The starting design is an antibody Fv directed at an archaeal bis(5'-nucleosyl)-tetraphosphatase (asymmetrical). All structures are models, and every effect on binding is predicted from them rather than measured.

Target sequence: MVYGSEKILRCEKSCGAIVYRIEKEEIHILLVQMNRGHWSFPKGNIKRSETEDQTALRELKEETNLEIEIFDGFKQPVSFLSETNTLKDVIYILAKPKSLIIHRQETEIRSIHWFKFEEALDILTYDKDNEILKKALLRINDIQRIL

Starting design: VH: DVQLQESGPSLVKPSQTLSLTCSVTGDSNGHFPPSWIRKFPGNRLEYMGYVPDEENTNYNPSLKSRISITRDTSKNQYYLDLNSVTTEDTATYYCANRRLSYWGQGTLVTVSA VL: DIVLTQSPATLSVTPGNSVSLSCRASQSVGRWLHWYQQKSHESPRLLIKAASILVSGIPSRFSGSGSGTDFTLSINSVETEDFGMYFCQQYESNPYTFGGGTKLEIK

This is the structural model for those sequences.
Amino acid sequence: MVYGSEKILRCEKSCGAIVYRIEKEEIHILLVQMNRGHWSFPKGNIKRSETEDQTALRELKEETNLEIEIFDGFKQPVSFLSETNTLKDVIYILAKPKSLIIHRQETEIRSIHWFKFEEALDILTYDKDNEILKKALLRINDIQRIL
Amino acid sequence: DVQLQESGPSLVKPSQTLSLTCSVTGDSNGHFPPSWIRKFPGNRLEYMGYVPDEENTNYNPSLKSRISITRDTSKNQYYLDLNSVTTEDTATYYCANRRLSYWGQGTLVTVSA
Amino acid sequence: DIVLTQSPATLSVTPGNSVSLSCRASQSVGRWLHWYQQKSHESPRLLIKAASILVSGIPSRFSGSGSGTDFTLSINSVETEDFGMYFCQQYESNPYTFGGGTKLEIK
Repeated sequence: MVYGSEKILRCEKSCGAIVYRIEKEEIHILLVQMNRGHWSFPKGNIKRSETEDQTALRELKEETNLEIEIFDGFKQPVSFLSETNTLKDVIYILAKPKSLIIHRQETEIRSIHWFKFEEALDILTYDKDNEILKKALLRINDIQRIL
Repeated sequence: DVQLQESGPSLVKPSQTLSLTCSVTGDSNGHFPPSWIRKFPGNRLEYMGYVPDEENTNYNPSLKSRISITRDTSKNQYYLDLNSVTTEDTATYYCANRRLSYWGQGTLVTVSA
Repeated sequence: DIVLTQSPATLSVTPGNSVSLSCRASQSVGRWLHWYQQKSHESPRLLIKAASILVSGIPSRFSGSGSGTDFTLSINSVETEDFGMYFCQQYESNPYTFGGGTKLEIK
């Protein structure tokens, strides 16, 4: 398989979640800091028998101990090629927390924090994650207008 | 408070590599790489790039064949290299945080023979 | 690239009067637009983020409005310290781009 002009040695698929909550009429977004230092949404590799939603639920529980409720109608793909010529596909869903008790997975996660929406845009390390978060805002606003 | 300071030569000859350093102080985490911007004579601003890590290069396409942004995290320093410069590369060069809310004071680089 | 067109290029104003500066984008940038001030011999200073959010420490006489392709920076009762260049900048898509600027000068 070829991606652009590069040969693909491996393919990986991950699923994660943009988790938001409303506090005092402000949107807050859950971000994780990986041990390497970068900030992103929680995500992890899909298992062979899992749906994308099942993967997101499991990874959120594993990385943050957070249980989430998924909103249908939002799935945002991102693809990129790593330095080891691995094609990485990530699907992000939109969710809200069912509980607020967080425990980080110390082997992978340095920090977990709720950021106000504008602060989350500042904190996210990668531009691709900013683009996805901007799309999520549109969906969040639609959801909140109905509720 | 985070402070940003550009340094490097003020004069570069055509066809050489322009090399600048952005020194970051007051950042206890030391891991927020700056963006680079330049301002040409006549007040035109150009976003040059942002490279948070080697797998995530975000260079302005107009520069991508000539630009390299690297770092030495042990010194909290970030480096801009622009290859094969011409007189059209004469500008004031700035480093700034990712959101461009804090800018260094800028350094004028003149490209002439 | 998304082109940002600022108008007017120069705006002469008597201190105390109010002004509006325009920034128009060649395609929609949503609300992902910043406004900067750059005084002589200084670095750019962020005034307004996300089209309308006043940055902490910026005087309340500054305000921003608009979305999509048409944006306005307003200065209510201009003070002598406000003279200088004003730039808009989009961050909807890479490469991020700046407008050509509006020079605000004393009449």

Residues are numbered sequentially along each chain. Heavy-chain CDR-H2 lies against target Glu83, Thr125 and Tyr126, while CDR-H3 reaches the stretch from Asp122 to Asn130. The light chain covers a helical surface that includes target Phe117, Glu118, Leu121, Lys134 and Leu137.

## Round 1

The first variant has isoleucine in place of heavy-chain Asn56, which rests on target Tyr126, and glutamate in place of light-chain Trp32, which lies against target Phe117, Leu121, Lys134 and Leu137. It comes out far behind the starting design in the prediction and yields no reliable pose. Putting a charge on that largely hydrophobic patch is probably costly, although isoleucine may contribute.

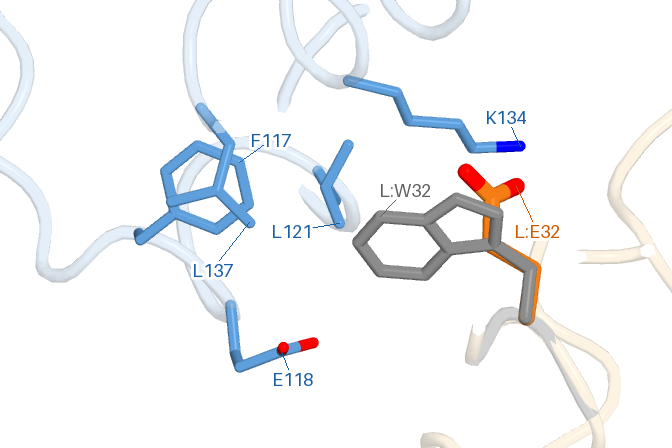
Glutamate (orange) in place of light-chain Trp32 (gray), overlaid on the earlier pose, with target Phe117, Glu118, Leu121, Lys134 and Leu137 (blue). Dashes in these pictures mark polar contacts in a single prediction; the discussion ignores those that don't recur across predictions.

## Round 2

Leucine in place of heavy-chain Phe32 alters a CDR-H1 residue that only grazes target Ile123. Predicted binding is essentially unchanged, and the starting design stays. Leucine merely brushes target Trp39 and Ile123, suggesting that neither side chain contributes much.

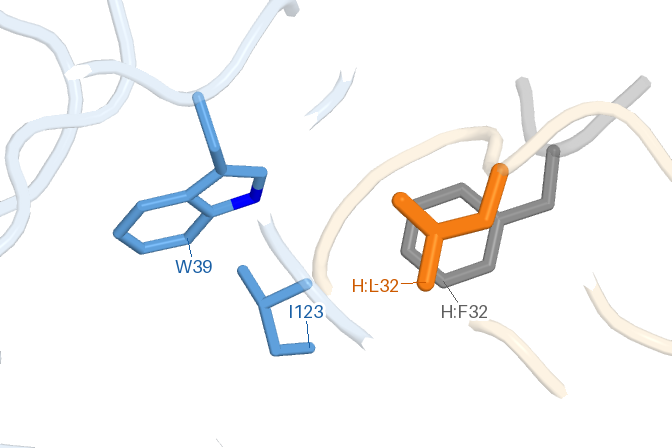
Leucine in place of heavy-chain Phe32, with target Trp39 and Ile123.

## Round 3

Tyrosine in place of heavy-chain Phe32 accompanies aspartate in place of light-chain Glu92; the old residues lightly touch target Ile123 and Lys134, respectively. The pair is predicted to be tolerated, without gain, and is not kept. Tyrosine finds no lasting partner, while aspartate preserves both the charge and the faint contact.

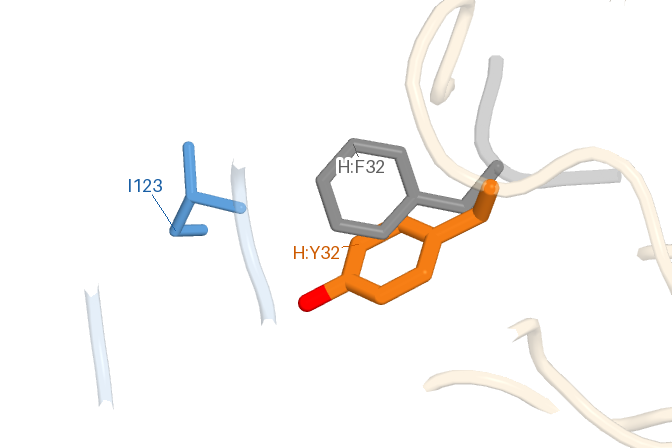
Tyrosine in place of heavy-chain Phe32, with target Ile123.

## Round 4

Histidine in place of heavy-chain Asn58, which hydrogen-bonds to target Asp127, comes with tyrosine in place of light-chain Arg31, which forms a salt bridge with target Glu118. The combination is computed to be highly unfavorable and is discarded. No dependable pose emerges, so losing either polar link, or both, could be responsible.

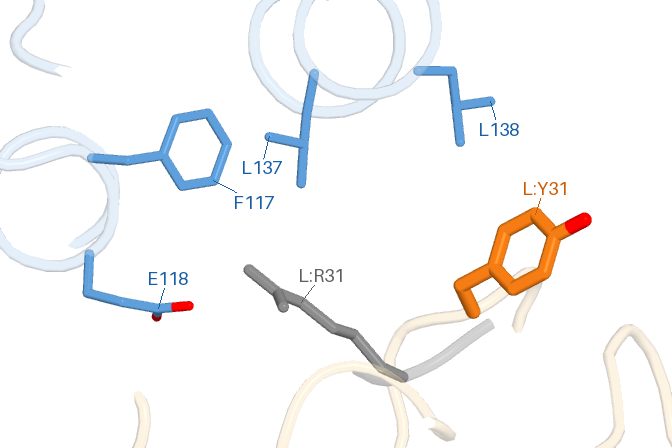
Tyrosine in place of light-chain Arg31, with target Phe117, Glu118, Leu137 and Leu138.

## Round 5

The heavy chain receives tyrosine in place of Asn29, which has no stable target contact, and lysine in place of Arg98. That arginine touches target Thr125, hydrogen-bonds to Asn130 and the Leu124 backbone, and forms a salt bridge with Asp127. The variant is predicted to bind better and becomes the best design so far.

Tyr29 settles against target Trp39, Phe115 and Ile123, and its backbone bonds to Gln33. Lys98 loses the salt bridge but keeps the Leu124 and Asn130 bonds and adds one to the Leu121 backbone. Heavy-chain His31 now meets target Gly37 and His38. Covering hydrophobic surface with a ring plausibly helps, but neither replacement is tested alone.

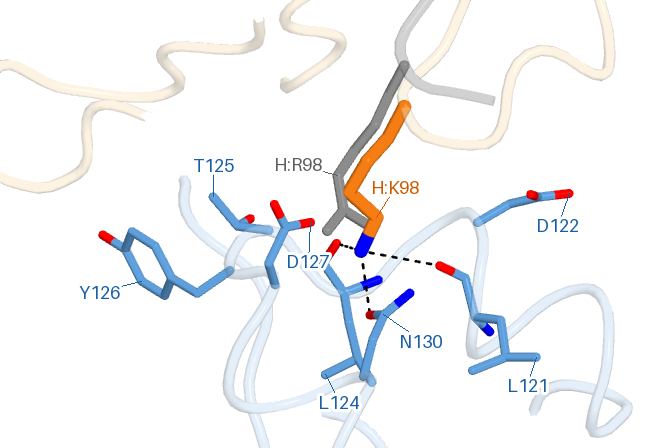
Lysine in place of heavy-chain Arg98, with target residues including Leu121, Leu124, Asp127 and Asn130.

## Round 6

Lysine in place of heavy-chain Asn58 changes a hydrogen-bond partner of target Asp127. The replacement is predicted to be damaging and is dropped. Despite its complementary charge, lysine scarcely reaches Asp127, suggesting that the short amide fits the geometry better.

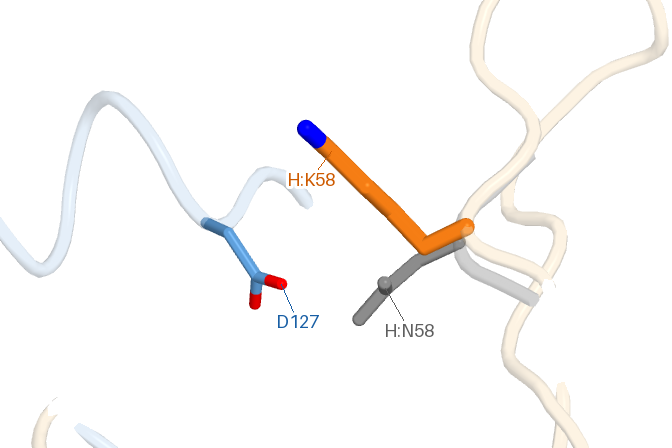
Lysine in place of heavy-chain Asn58, with target Asp127.

## Round 7

Tyrosine in place of light-chain Gly30 adds a ring at a CDR-L1 position with no persistent target contact. The prediction is level with the best design so far, which stands. The ring also fails to engage the target, probably because it lies too far away.

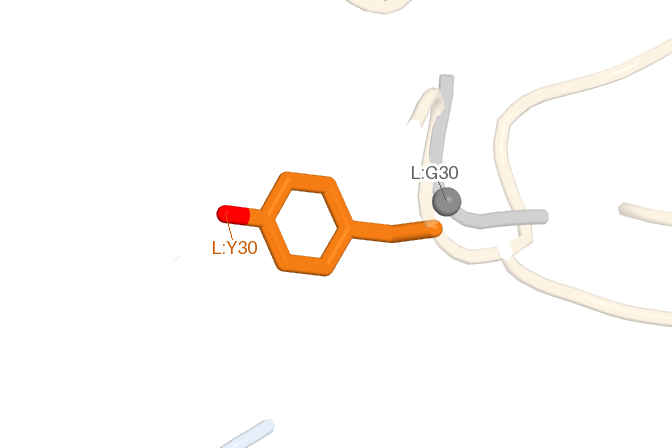
Tyrosine in place of light-chain Gly30, with no target residue near enough to draw.

## Round 8

Next comes lysine in place of heavy-chain Arg99, which now forms salt bridges with target Glu118 and Asp122, bonds to the Glu118 backbone and touches Leu121. The change is computed to be neutral and is not adopted. Lysine lies against Leu121 and Asp122, bonds to Asp122 through its backbone and approaches the like-charged target Lys134. Light-chain Tyr91 gains a hydrogen bond to Glu118, perhaps offsetting the lost salt bridges.

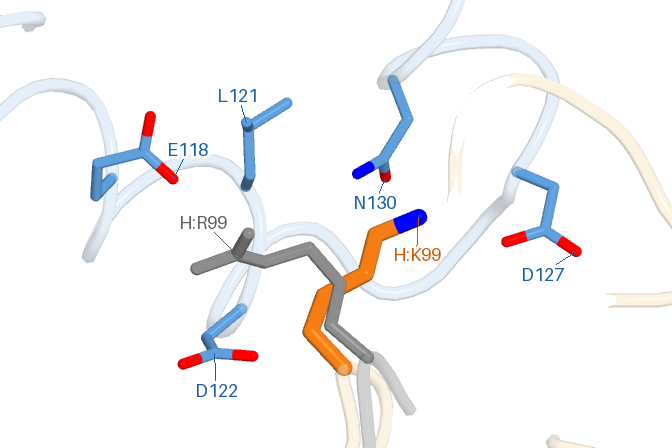
Lysine in place of heavy-chain Arg99, with target residues including Glu118, Leu121 and Asp122.

## Round 9

Tryptophan in place of light-chain Tyr96 enlarges a CDR-L3 residue in marginal contact with target Asp127. Predicted to bind worse, the variant is set aside. Tryptophan holds no target contact, while heavy-chain Arg99 loses its salt bridge with Glu118 and nears Lys134. The larger ring may disturb neighboring loops, though the contacts leave the cause uncertain.

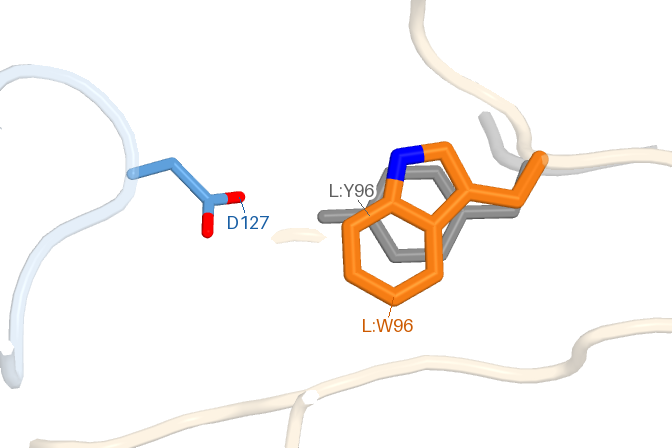
Tryptophan in place of light-chain Tyr96, with target Asp127.

## Round 10

This round has glutamate in place of heavy-chain Tyr29, which covers target Trp39, Phe115 and Ile123, and arginine in place of light-chain framework Lys49, which touches target Glu118. The pair comes out behind in the prediction and is not retained. Glu29 only skims target Gln33, and Arg49 barely reaches Glu118 and Asp122. Lost aromatic packing is a likely cause, though the two effects cannot be separated.

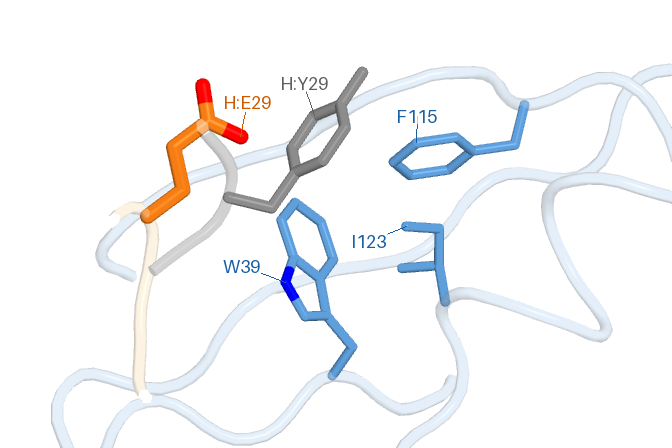
Glutamate in place of heavy-chain Tyr29, with target Trp39, Phe115 and Ile123.

## Round 11

The heavy chain takes tyrosine in place of His31, which rests on target Gly37 and His38, and threonine in place of Arg99, the partner of target Glu118, Leu121 and Asp122. Together they are predicted to be advantageous, and both carry forward.

Tyr31 keeps the histidine's contacts and extends to target Thr125. Thr99 sits against Asp122 and hydrogen-bonds to it, while light-chain Tyr91 bonds to Glu118. Broader ring contact and a compact polar fit may together outweigh the lost salt bridges.

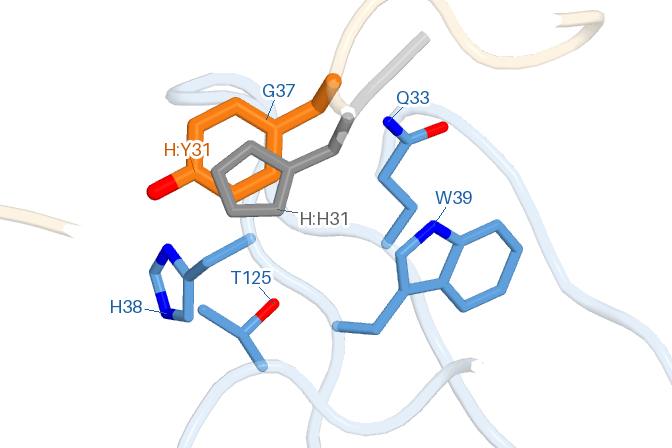
Tyrosine in place of heavy-chain His31, with target residues including Gly37, His38 and Thr125.

## Round 12

Methionine in place of heavy-chain Asn56, beside target Tyr126, is paired with valine in place of heavy-chain Lys98, which bonds to target Asn130 and the Leu121 and Leu124 backbones. The variant is predicted to bind far worse than the best design so far and is discarded. Its pose is unreliable. Valine cannot supply lysine's side-chain hydrogen bonds, but a hydrophobic residue at position 56 is also suspect, as in round 1.

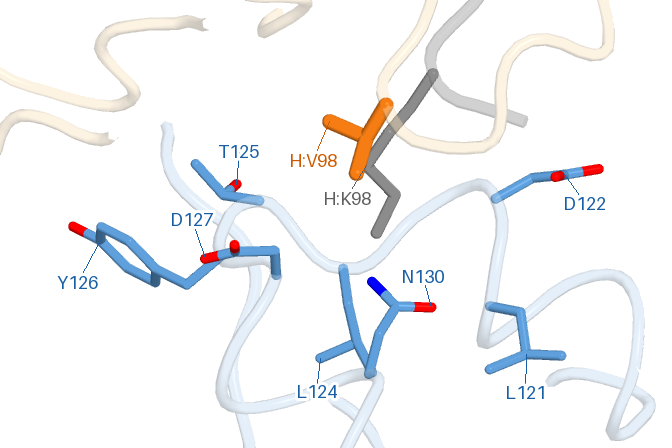
Valine in place of heavy-chain Lys98, with target residues including Leu121, Leu124 and Asn130.

## Round 13

Arginine in place of heavy-chain Asn97 lengthens a CDR-H3 residue that just touches target Asp122. It comes out ahead in the prediction and is kept. Arg97 now presses against Asp122, and heavy-chain Lys98 trades its bond to the target Leu121 backbone for one to the Tyr126 backbone. Closer packing and positive charge near the carboxylate probably help, although no salt bridge appears.

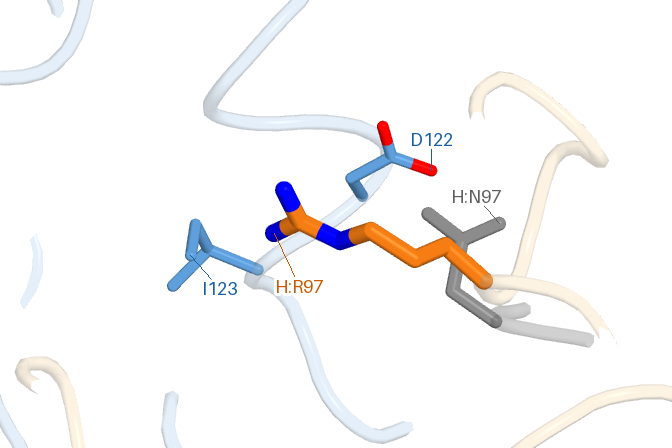
Arginine in place of heavy-chain Asn97, with target Asp122 and Ile123.

## Round 14

Tyrosine in place of heavy-chain Leu100, which grazes target Asp122, joins glutamate in place of light-chain Trp32 on the patch around target Phe117 and Leu121. The pair is predicted to be severely damaging and is dropped. As in round 1, no credible pose forms. The shared loss of Trp32 is the likeliest reason, though it is never tested alone.

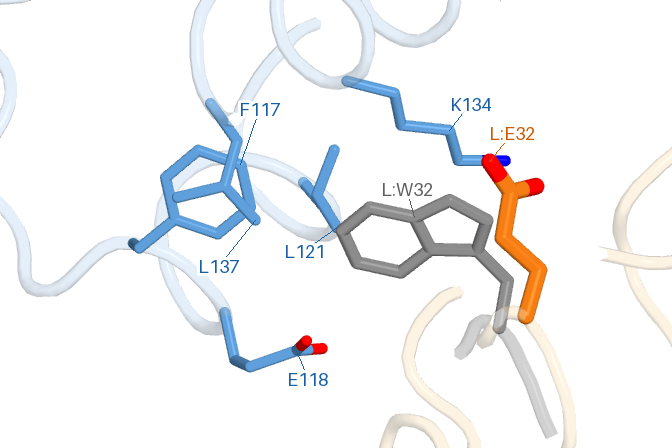
Glutamate in place of light-chain Trp32, overlaid on the earlier pose, with target Phe117, Glu118, Leu121, Lys134 and Leu137.

## Round 15

Leucine in place of heavy-chain Phe32, now without a regular target contact, accompanies glycine in place of light-chain Asn94, which hydrogen-bonds to target Asp127. Predicted binding hardly moves, and neither is kept. Leucine rests on target Ile123, while glycine loses the bond. Either that bond matters little or the new packing compensates.

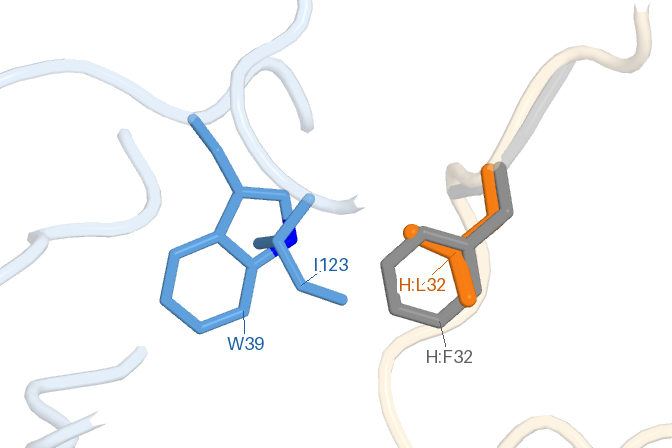
Leucine in place of heavy-chain Phe32, with target Trp39 and Ile123.

## Round 16

Lysine in place of heavy-chain Arg97, which lies against target Asp122, comes with arginine in place of light-chain Ile53, which brushes target Glu118. The pair is predicted to be tolerated but no better, and is not adopted. Lys97 keeps the Asp122 contact, suggesting that either long cation serves. Arg53 forms a salt bridge with target Glu26, without evident net benefit.

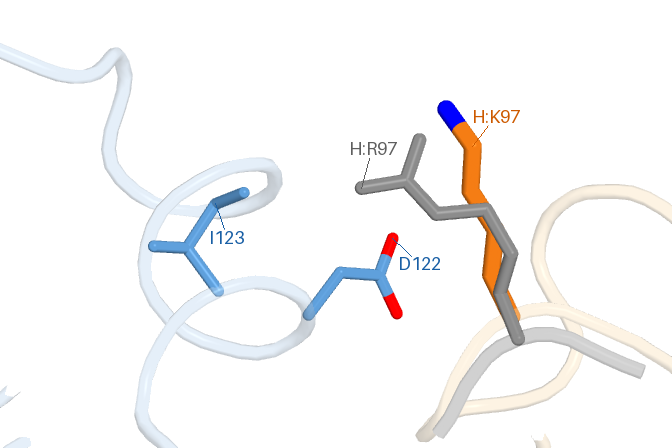
Lysine in place of heavy-chain Arg97, with target Asp122 and Ile123.

## The final design and what the predictions favor

The round 13 design is the best overall, with a confidently modelled interface, and is predicted to bind far better than the start. It carries heavy-chain Tyr29, Tyr31, Arg97, Lys98 and Thr99, with the light chain unchanged.

Final design: VH: DVQLQESGPSLVKPSQTLSLTCSVTGDSYGYFPPSWIRKFPGNRLEYMGYVPDEENTNYNPSLKSRISITRDTSKNQYYLDLNSVTTEDTATYYCARKTLSYWGQGTLVTVSA VL: DIVLTQSPATLSVTPGNSVSLSCRASQSVGRWLHWYQQKSHESPRLLIKAASILVSGIPSRFSGSGSGTDFTLSINSVETEDFGMYFCQQYESNPYTFGGGTKLEIK

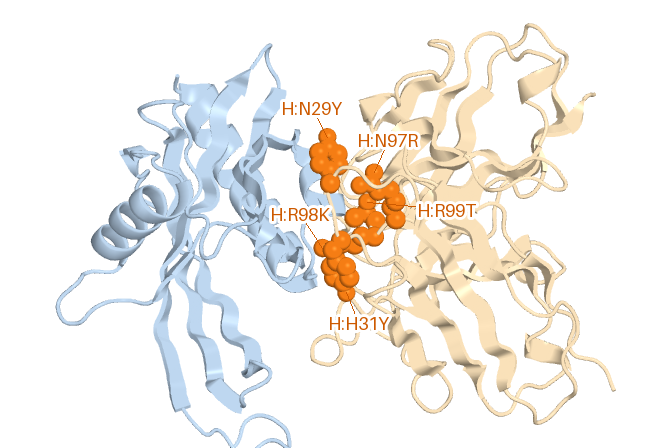
The final complex, with the target pale blue, the binder pale orange and side chains that differ from the start as orange spheres.

The predictions favor aromatic coverage: light-chain Trp32 on target Phe117, Leu121 and Leu137, heavy-chain Tyr29 on Trp39, Phe115 and Ile123, and heavy-chain Tyr31 across Gly37, His38 and Thr125. Near target Asp122, they favor a long cation at heavy-chain 97 and accommodate a small hydrogen-bonding residue at 99. Heavy-chain 98 appears to need a long donor for target Asn130 and the Leu124 backbone, and heavy-chain 58 a short amide for Asp127.

On evidence from paired replacements, it seems best to avoid acidic residues on the hydrophobic patches and nonpolar ones at heavy-chain 56 or 98, and to retain light-chain Arg31. Lysine at heavy-chain 58 and tryptophan at light-chain 96 are each computed to be unfavorable alone, while the changes tried at heavy-chain 32 and light-chain 30 bring no predicted gain.